# Sequence Changes in an 85-Residue Minibinder Against a Response Regulator Receiver Domain

The target is a response regulator receiver domain-containing protein from Sphingomonadales.

Target sequence: MARVLIVEDEIFVALDLENILMSSGFAVSGIAADQASALAFASVSDVALVDVNLRDGPTGPAIARTLARQYGISIIFVTANPAQIGEFEDLALEVVNKPFRADAIISSVQHAATQAERSFRSTSRDDGGTFMPLYLNESSRRRES

Starting binder sequence: QARELLLRVRFSQRVRGTDELIDFVERLIDLLRRLRPDSDFLIIVRYDGQRVEFTPENPDVSGLTGVPPNYTVEFELSLYRREPQ

Structure prediction before any mutation:
């Protein structure tokens, strides 16, 4: 079962998201209102729901970059301010606008959890030296060759 | 204390004064009771040098007094697994 980190500084929104996820059978690894708290949960998380605007400004995208690149966490932005994602848009599998519907959150997390399982299985076994997770390796992206 | 910690989150909330802080804490307690009836909560509220705690056994918000106008209040919410029987 995928473990979902919620990065959100409005506690009522965070608790609503937690309730939606737990009611659908997902585990919530934590709720974090800032970068330090989010990183503290990173090693026990598979998916992150990340708001762009946190109490220290629009720091969500930078936090998401760290979670994705250093911990292999699948990113879903949940925000009223999608324009502020900017250059980090390609980091996320999906962007869910606030206000959100429960089924949109569940669908996005199910999709992210499926992708994380596929990436994990493709890197396990035999010869880990030759396999790279699709989400972490830009060399699989096509160039002219 | 020896209970399993399920969740800890630190957050802040800007309030206009004491009445808004009281309303915010009451709404938070009501939500936790509805969504997490099988968990024990500890809410620590810090503002202007004050520290006030709320638990299911002591939910009375009357200890929230003297909040400065337009103040950012700091919170820590902890949820613990309720010990069976």
């Amino acid at each position: 079962m995928a473990r979902v980190l919620i990065v959100e500084d409005e506690i009522f929104v965070a608790l609503d998201l937690e309730n939606i996820l737990m009611s659908s059978g997902f585990a919530v690894s934590g709720i974090a209102a800032d970068q330090a708290s989010a990183l503290a949960f990173a090693s026990v998380s598979d998916v992150a729901l990340v708001d762009v605007n946190l109490r220290d400004g629009p720091t969500g995208p930078a936090i998401a970059r760290t979670l994705a690149r250093q911990y292999g966490i699948s990113i879903i932005f949940v925000t009223a301010n999608p324009a502020q994602i900017g250059e980090f848009e390609d980091l996320a599998l999906e962007v869910v606008n606030k206000p959100f519907r429960a089924d949109a959150i569940i669908s996005s997390v199910q999709h992210a959890a499926t992708q994380a399982e596929r990436s994990f299985r493709s890197t396990s076994r035999d010869d880990g030296g030759t396999f790279m997770p699709l989400y972490l390796n830009e060399s699989s992206r096509r160039r002219e060759s | 204390q020896a209970r399993e910690l399920l969740l800890r989150v630190r957050f802040s909330q800007r309030v206009r004064g004491t009445d808004e802080l009281i309303d915010f804490v009451e709404r938070l307690i009501d939500l936790l009771r509805r969504l997490r009836p099988d968990s024990d909560f500890l809410i620590i509220v810090r503002y202007d040098g004050q520290r006030v705690e709320f638990t299911p056994e002591n939910p009375d918000v009357s200890g929230l007094t003297g909040v400065p106008p337009n103040y950012t209040v700091e919170f820590e919410l902890s949820l613990y697994r309720r010990e069976p029987q």

Every structure and ranking below was computed by a predictive model; none has been tested at the bench.

## 1. L28Y and R36K

The first trial combined two substitutions in the binder, L to Y at position 28 and R to K at position 36. The pair ranked far worse than the starting design, which remained the incumbent. In the incumbent, L28 sat on helix 1 against the target's I11 and F12, while R36, in the loop after that helix, formed a salt bridge with the target's E18. With both changes in place, the model gave no trustworthy placement of the binder, so the new contacts cannot be read. K keeps the positive charge of R, whereas Y puts a bulkier, partly polar side chain beside two hydrophobic residues; that mismatch may have contributed, but the trial does not separate the two.

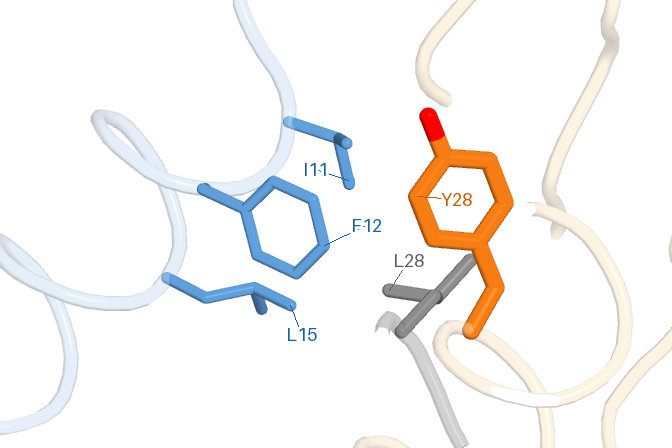
Close-up of L28Y with the target's I11, F12 and L15; the old side chain is gray, the new one orange and the target's residues blue. These views use one predicted model apiece and draw its polar contacts as dashes; the text follows the consensus of the predictions, so the two can differ.

## 2. L35H and L79R

Next came L to H at position 35, near the end of helix 1, and L to R at position 79, on strand 4. This version ranked better than the starting design and became the incumbent. H35 kept the contact that L35 had made with the target's N19. L79 had made no steady contact, but R79 formed a salt bridge with the target's E18. The binder's R36 gave up its own salt bridge with E18 and lay against the target's M22 instead. A positive side chain at position 79 plausibly suits the acidic E18, although the share owed to each substitution is unknown.

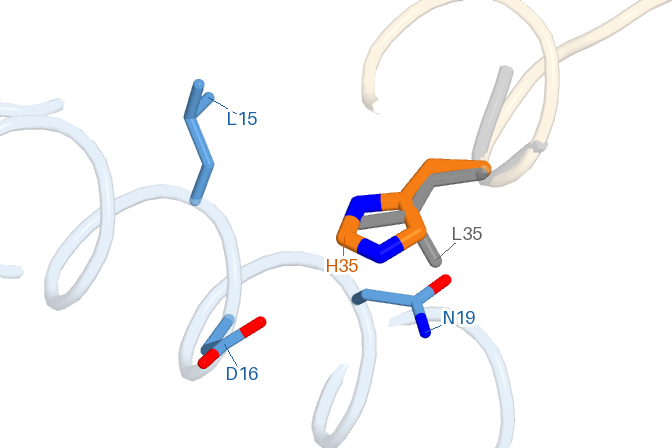
Close-up of L35H, with the old binder laid onto the new pose, and the target's L15, D16 and N19.

## 3. F11L and L31M

Two hydrophobic residues were exchanged for other hydrophobic ones: F to L at position 11, on strand 1, and L to M at position 31, on helix 1. The result ranked far worse, and the incumbent stayed. Contacts alone do not explain the size of the drop. L11 still touched the target's I11, as F11 had, and M31 held the target's F12 and L15 while adding D16. One possibility is that L, lacking an aromatic ring, covers I11 less well than F does.

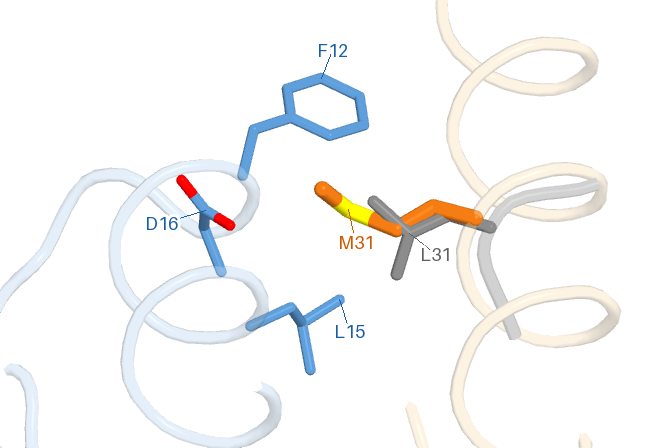
Close-up of L31M with the target's F12, L15 and D16.

## 4. R8L and R79P

This trial changed R to L at position 8, in a loop, and R to P at position 79. It ranked worse than the incumbent, which was retained. R8 had no steady partner on the target, and L8 only grazed F41. At position 79 the salt bridge with the target's E18 disappeared, leaving P79 with a slight touch on L15. Elsewhere, the binder's L77 gained a contact with the target's I11, while L7 lost one with I31. Losing the charge pairing with E18 is a reasonable suspect, since P carries no charge.

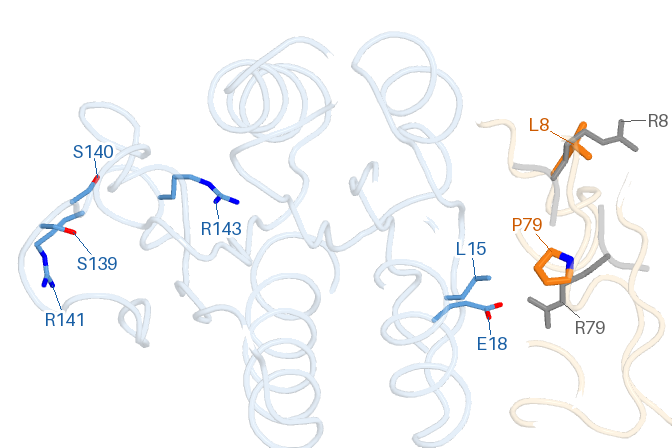
Close-up of R8L and R79P with the target's L15, E18, S139, S140, R141 and R143.

## 5. A2Y, R10L, F11M and R36M

Four substitutions were made together: A to Y at position 2, R to L at position 10, F to M at position 11, and R to M at position 36. The combination ranked far worse, leaving the incumbent in place. Y2, like A2, found no steady partner. L10 brushed the target's A33, where R10 had made no lasting contact, and M11 stayed against I11. M36 exchanged R36's contact with the target's M22 for a faint one with E18. The binder also shifted, and its L77 came away from the target's L15. That lost hydrophobic contact may have hurt, but no single substitution can be blamed.

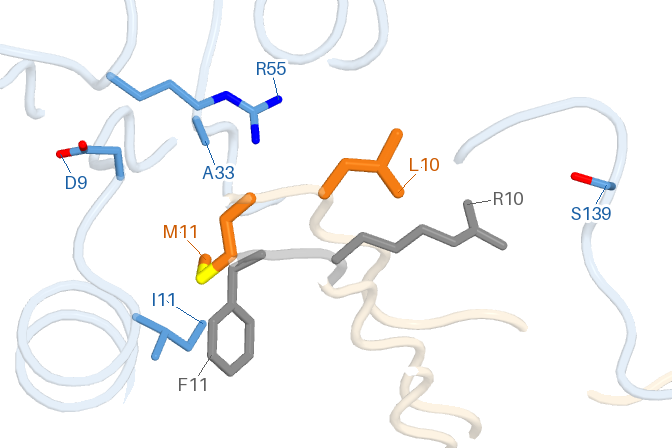
Close-up of F11M and R10L with the target's D9, I11, A33, R55 and S139.

## 6. R8P, E26R, R27Q and S78E

Here the substitutions were R to P at position 8, E to R at position 26, R to Q at position 27, and S to E at position 78. Together they ranked better than the incumbent and replaced it. Three of the positions, 8, 26 and 78, had no steady target contact before or after. On helix 1, Q27 kept R27's place against the target's F12. The pose shifted: the binder's H35 gained a contact with the target's L15, while L7 left I31 and R36 left M22. These mixed gains and losses do not clearly account for the improvement, and the four changes cannot be ranked among themselves.

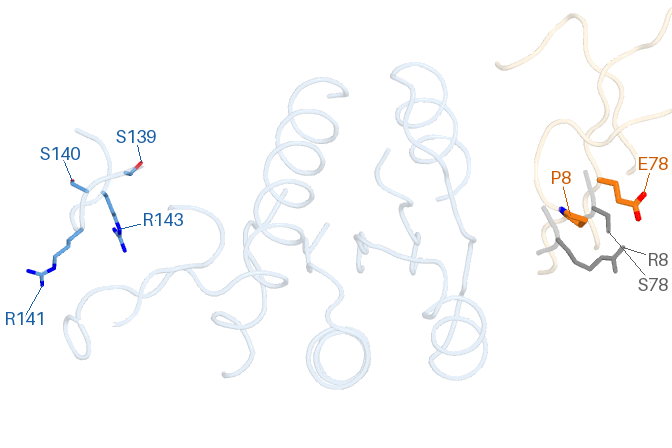
Close-up of R8P and S78E with the target's S139, S140, R141 and R143.

## 7. L6H, V9N, S12W and L28V

The substitutions were L to H at position 6, V to N at position 9, S to W at position 12, and L to V at position 28. This design ranked far worse, so the incumbent was unchanged. In the incumbent, L6 lay against the target's M22, V9 against I31 and L28 against F12. S12 bonded to the target's R55 through both its backbone and its side chain. The altered binder had no reliable predicted placement, so the fate of each contact is unknown. Placing polar H and N where hydrophobic side chains had met M22 and I31 is one plausible source of trouble.

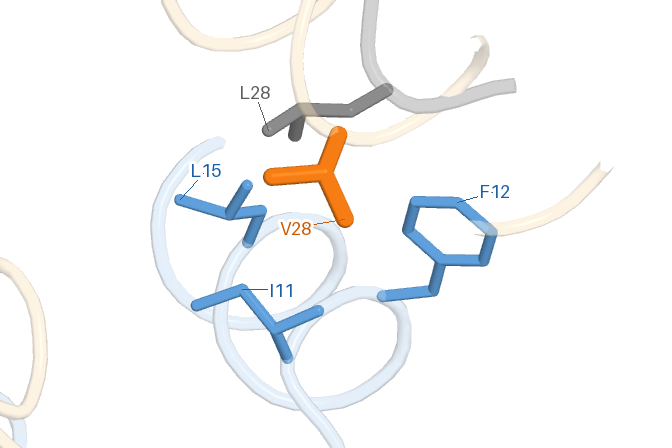
Close-up of L28V with the target's I11, F12 and L15.

## 8. R16G and Q50R

R became G at position 16, in a loop, and Q became R at position 50, on strand 3. The pair ranked worse, and the incumbent held. Neither position had a steady target contact in either version. The recorded change lay elsewhere, where the binder's H35 lost its contact with the target's L15. Why these distant substitutions would cause that is not evident from the contacts.

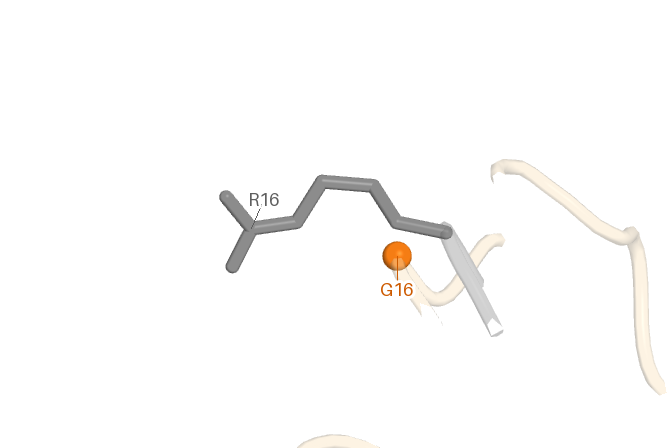
Close-up of R16G, with no target residue close enough to be drawn.

## 9. Q27R and D30A

On helix 1, Q was returned to R at position 27 and D was changed to A at position 30. The design ranked about the same as the incumbent, which was kept. R27 and Q27 both lay against the target's F12, and neither D30 nor A30 had a steady partner. The unchanged contacts fit the level result, suggesting that F12 tolerates either long polar side chain here.

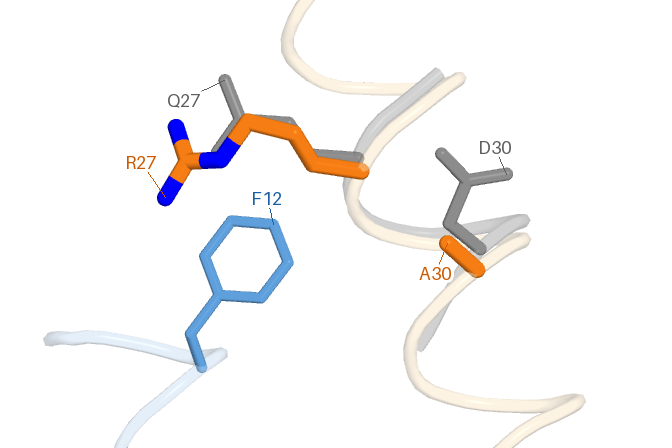
Close-up of Q27R and D30A with the target's F12.

## 10. V9T and L32M

This trial paired V to T at position 9, on strand 1, with L to M at position 32, on helix 1. It ranked far worse than the incumbent, which remained. V9 had rested against the target's I31; T9 made only marginal contact with I11 and I31. M32 gained a contact with the target's L15 that L32 had lacked, while the binder's H35 lost its own contact there. The more polar T may be a poorer match for I31 than V, though the effect of L32M cannot be set apart.

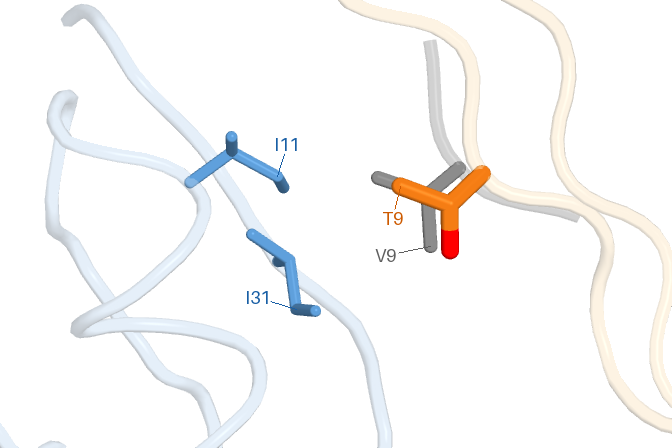
Close-up of V9T with the target's I11 and I31.

## 11. Q27H, L28I, L32M and L77V

Four substitutions were tested: Q to H at position 27, L to I at position 28, L to M at position 32, and L to V at position 77. The set ranked far worse, and the incumbent carried on. Previously, Q27 and L28 had met the target's F12, L77 had met L15, and L32 had made no steady contact. The predicted placement of the new binder was too uncertain to interpret. Three of the changes kept a hydrophobic side chain, so loss of hydrophobic character does not explain the result.

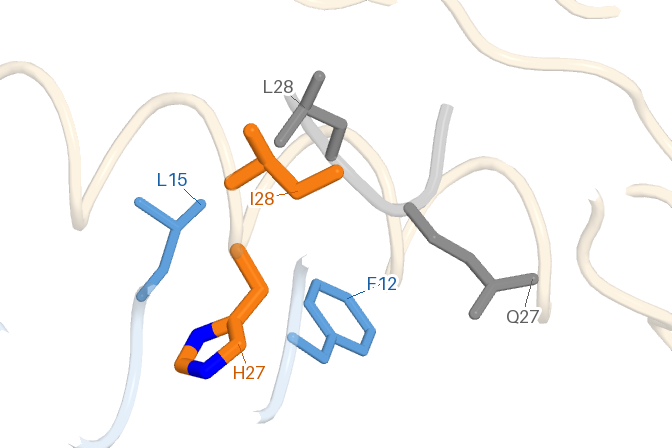
Close-up of L28I and Q27H with the target's F12 and L15.

## 12. L28M and L31K

Two neighbors on the same face of helix 1 were altered, L to M at position 28 and L to K at position 31. The outcome ranked far worse, with the incumbent retained. M28 preserved the contact with the target's F12. K31 stayed against F12 and L15, and added a salt bridge with D16. That extra charge pairing evidently did not rescue the design; a likely cost is setting a charged side chain against the hydrophobic F12 and L15.

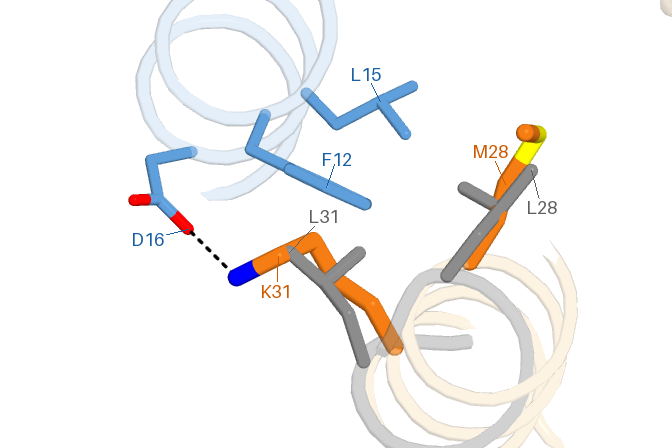
Close-up of L31K and L28M with the target's F12, L15 and D16.

## 13. F11Y, S12W, H35N and R79H

The substitutions were F to Y at position 11, S to W at position 12, H to N at position 35, and R to H at position 79. Collectively they ranked far worse, and the incumbent stood. Y11 kept the target's I11 and added contact with D9 and a hydrogen bond to R55. W12 retained only the backbone hydrogen bond to R55. N35 still touched N19 but lost H35's contacts with L15 and D16, including a hydrogen bond to D16. At position 79, a hydrogen bond to E18 replaced the salt bridge. The pose also moved. These losses may together outweigh what Y11 gained.

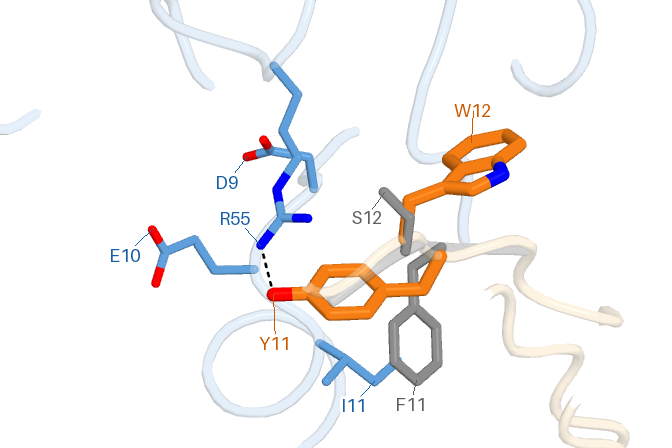
Close-up of F11Y and S12W, with the old binder laid onto the new pose, and the target's D9, E10, I11 and R55.

## 14. L7N and H35I

L was changed to N at position 7, in a loop, and H to I at position 35. This version ranked far worse; the incumbent was not displaced. L7 had made only slight contact with the target's V28 and S29, whereas N7 hydrogen-bonded to the backbone of S29 and touched F41. I35 kept N19 but lost L15 and D16, and S12 lost its side-chain hydrogen bond to R55. Since I cannot form H35's side-chain hydrogen bond to D16, that loss is a plausible factor.

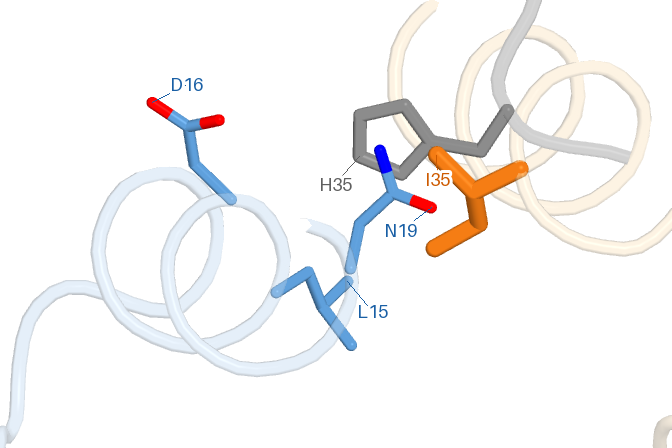
Close-up of H35I with the target's L15, D16 and N19.

## 15. L6I and R79L

This pair comprised L to I at position 6 and R to L at position 79. It ranked far worse than the incumbent, which again stayed. I6 traded the contact with the target's M22 for a faint one with V28, and L79 had no steady partner. As the pose shifted, R36 took over the salt bridge with E18, and L7 gained E18 and I31. H35, however, lost L15 and D16. Restoring a charge partner for E18 was therefore not enough, perhaps because H35's polar contact with D16 was gone.

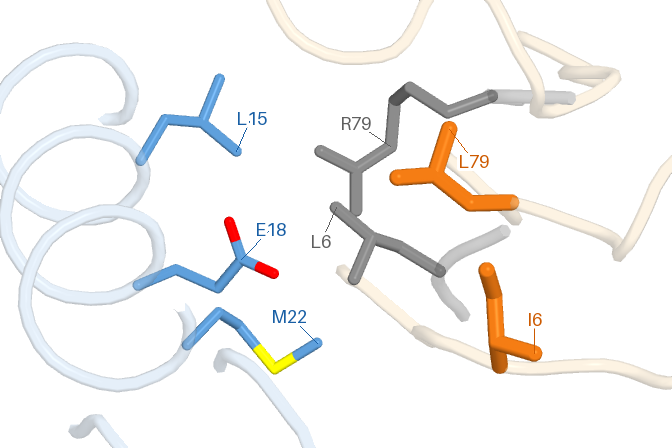
Close-up of L6I and R79L with the target's L15, E18 and M22.

## 16. S12L and R79L

S became L at position 12, while R again became L at position 79. The design ranked far worse, and the incumbent was kept. L12 rested against the target's R55 but had neither of S12's hydrogen bonds to it. L79 merely skimmed E18, whose salt bridge passed to R36. L7 gained G30 and I31, while H35 lost its contact and hydrogen bond with D16. Replacing polar S with hydrophobic L beside a charged R is a plausible weakness, but R79L clouds the comparison.

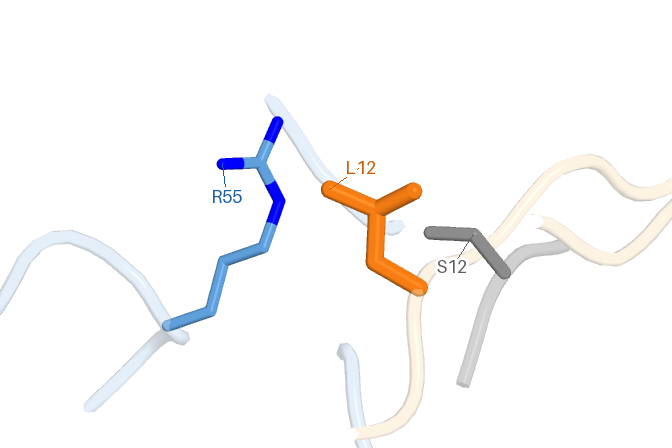
Close-up of S12L with the target's R55.

## Best design

The design adopted in trial 6 finished as the best and ranked far better than the start. It carried L35H, L79R, R8P, E26R, R27Q and S78E.

Best binder sequence: QARELLLPVRFSQRVRGTDELIDFVRQLIDLLRRHRPDSDFLIIVRYDGQRVEFTPENPDVSGLTGVPPNYTVEFELERYRREPQ

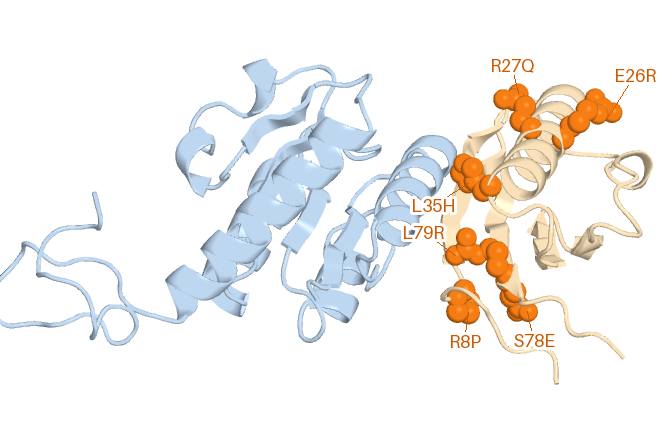
The whole complex, with the target pale blue, the binder pale orange and the side chains that differ from the start shown as orange spheres.

## What this target wants from a binder

The predictions favor a hydrophobic center with polar contacts around it. On helix 1, F24, L28 and L31 meet the target's F12, with F24 also reaching I11 and L31 reaching L15. L is the safest choice at 28 and 31: every replacement tried there ranked far worse, although always alongside other changes. Position 27 is more forgiving, since Q and R performed alike against F12.

On strand 1, the predictions favor F at 11 against I11, V at 9 against I31, and S at 12 for hydrogen bonding to R55. L6 against M22 and L77 against L15 complete the hydrophobic contacts. Alternatives at all these positions fared far worse, but only in combinations.

Around the edge, H35 suits L15, D16 and N19, and R79 suits the acidic E18. Replacing R79 with P, H or L coincided with poorer rankings, even when R36 took over the salt bridge. Avoid trading these polar contacts for hydrophobic bulk, or placing charge against F12 and L15 for the sake of one extra salt bridge. Positions without target contact also deserve care: some changed in the improved design, others in poorer ones, and the contacts do not explain why.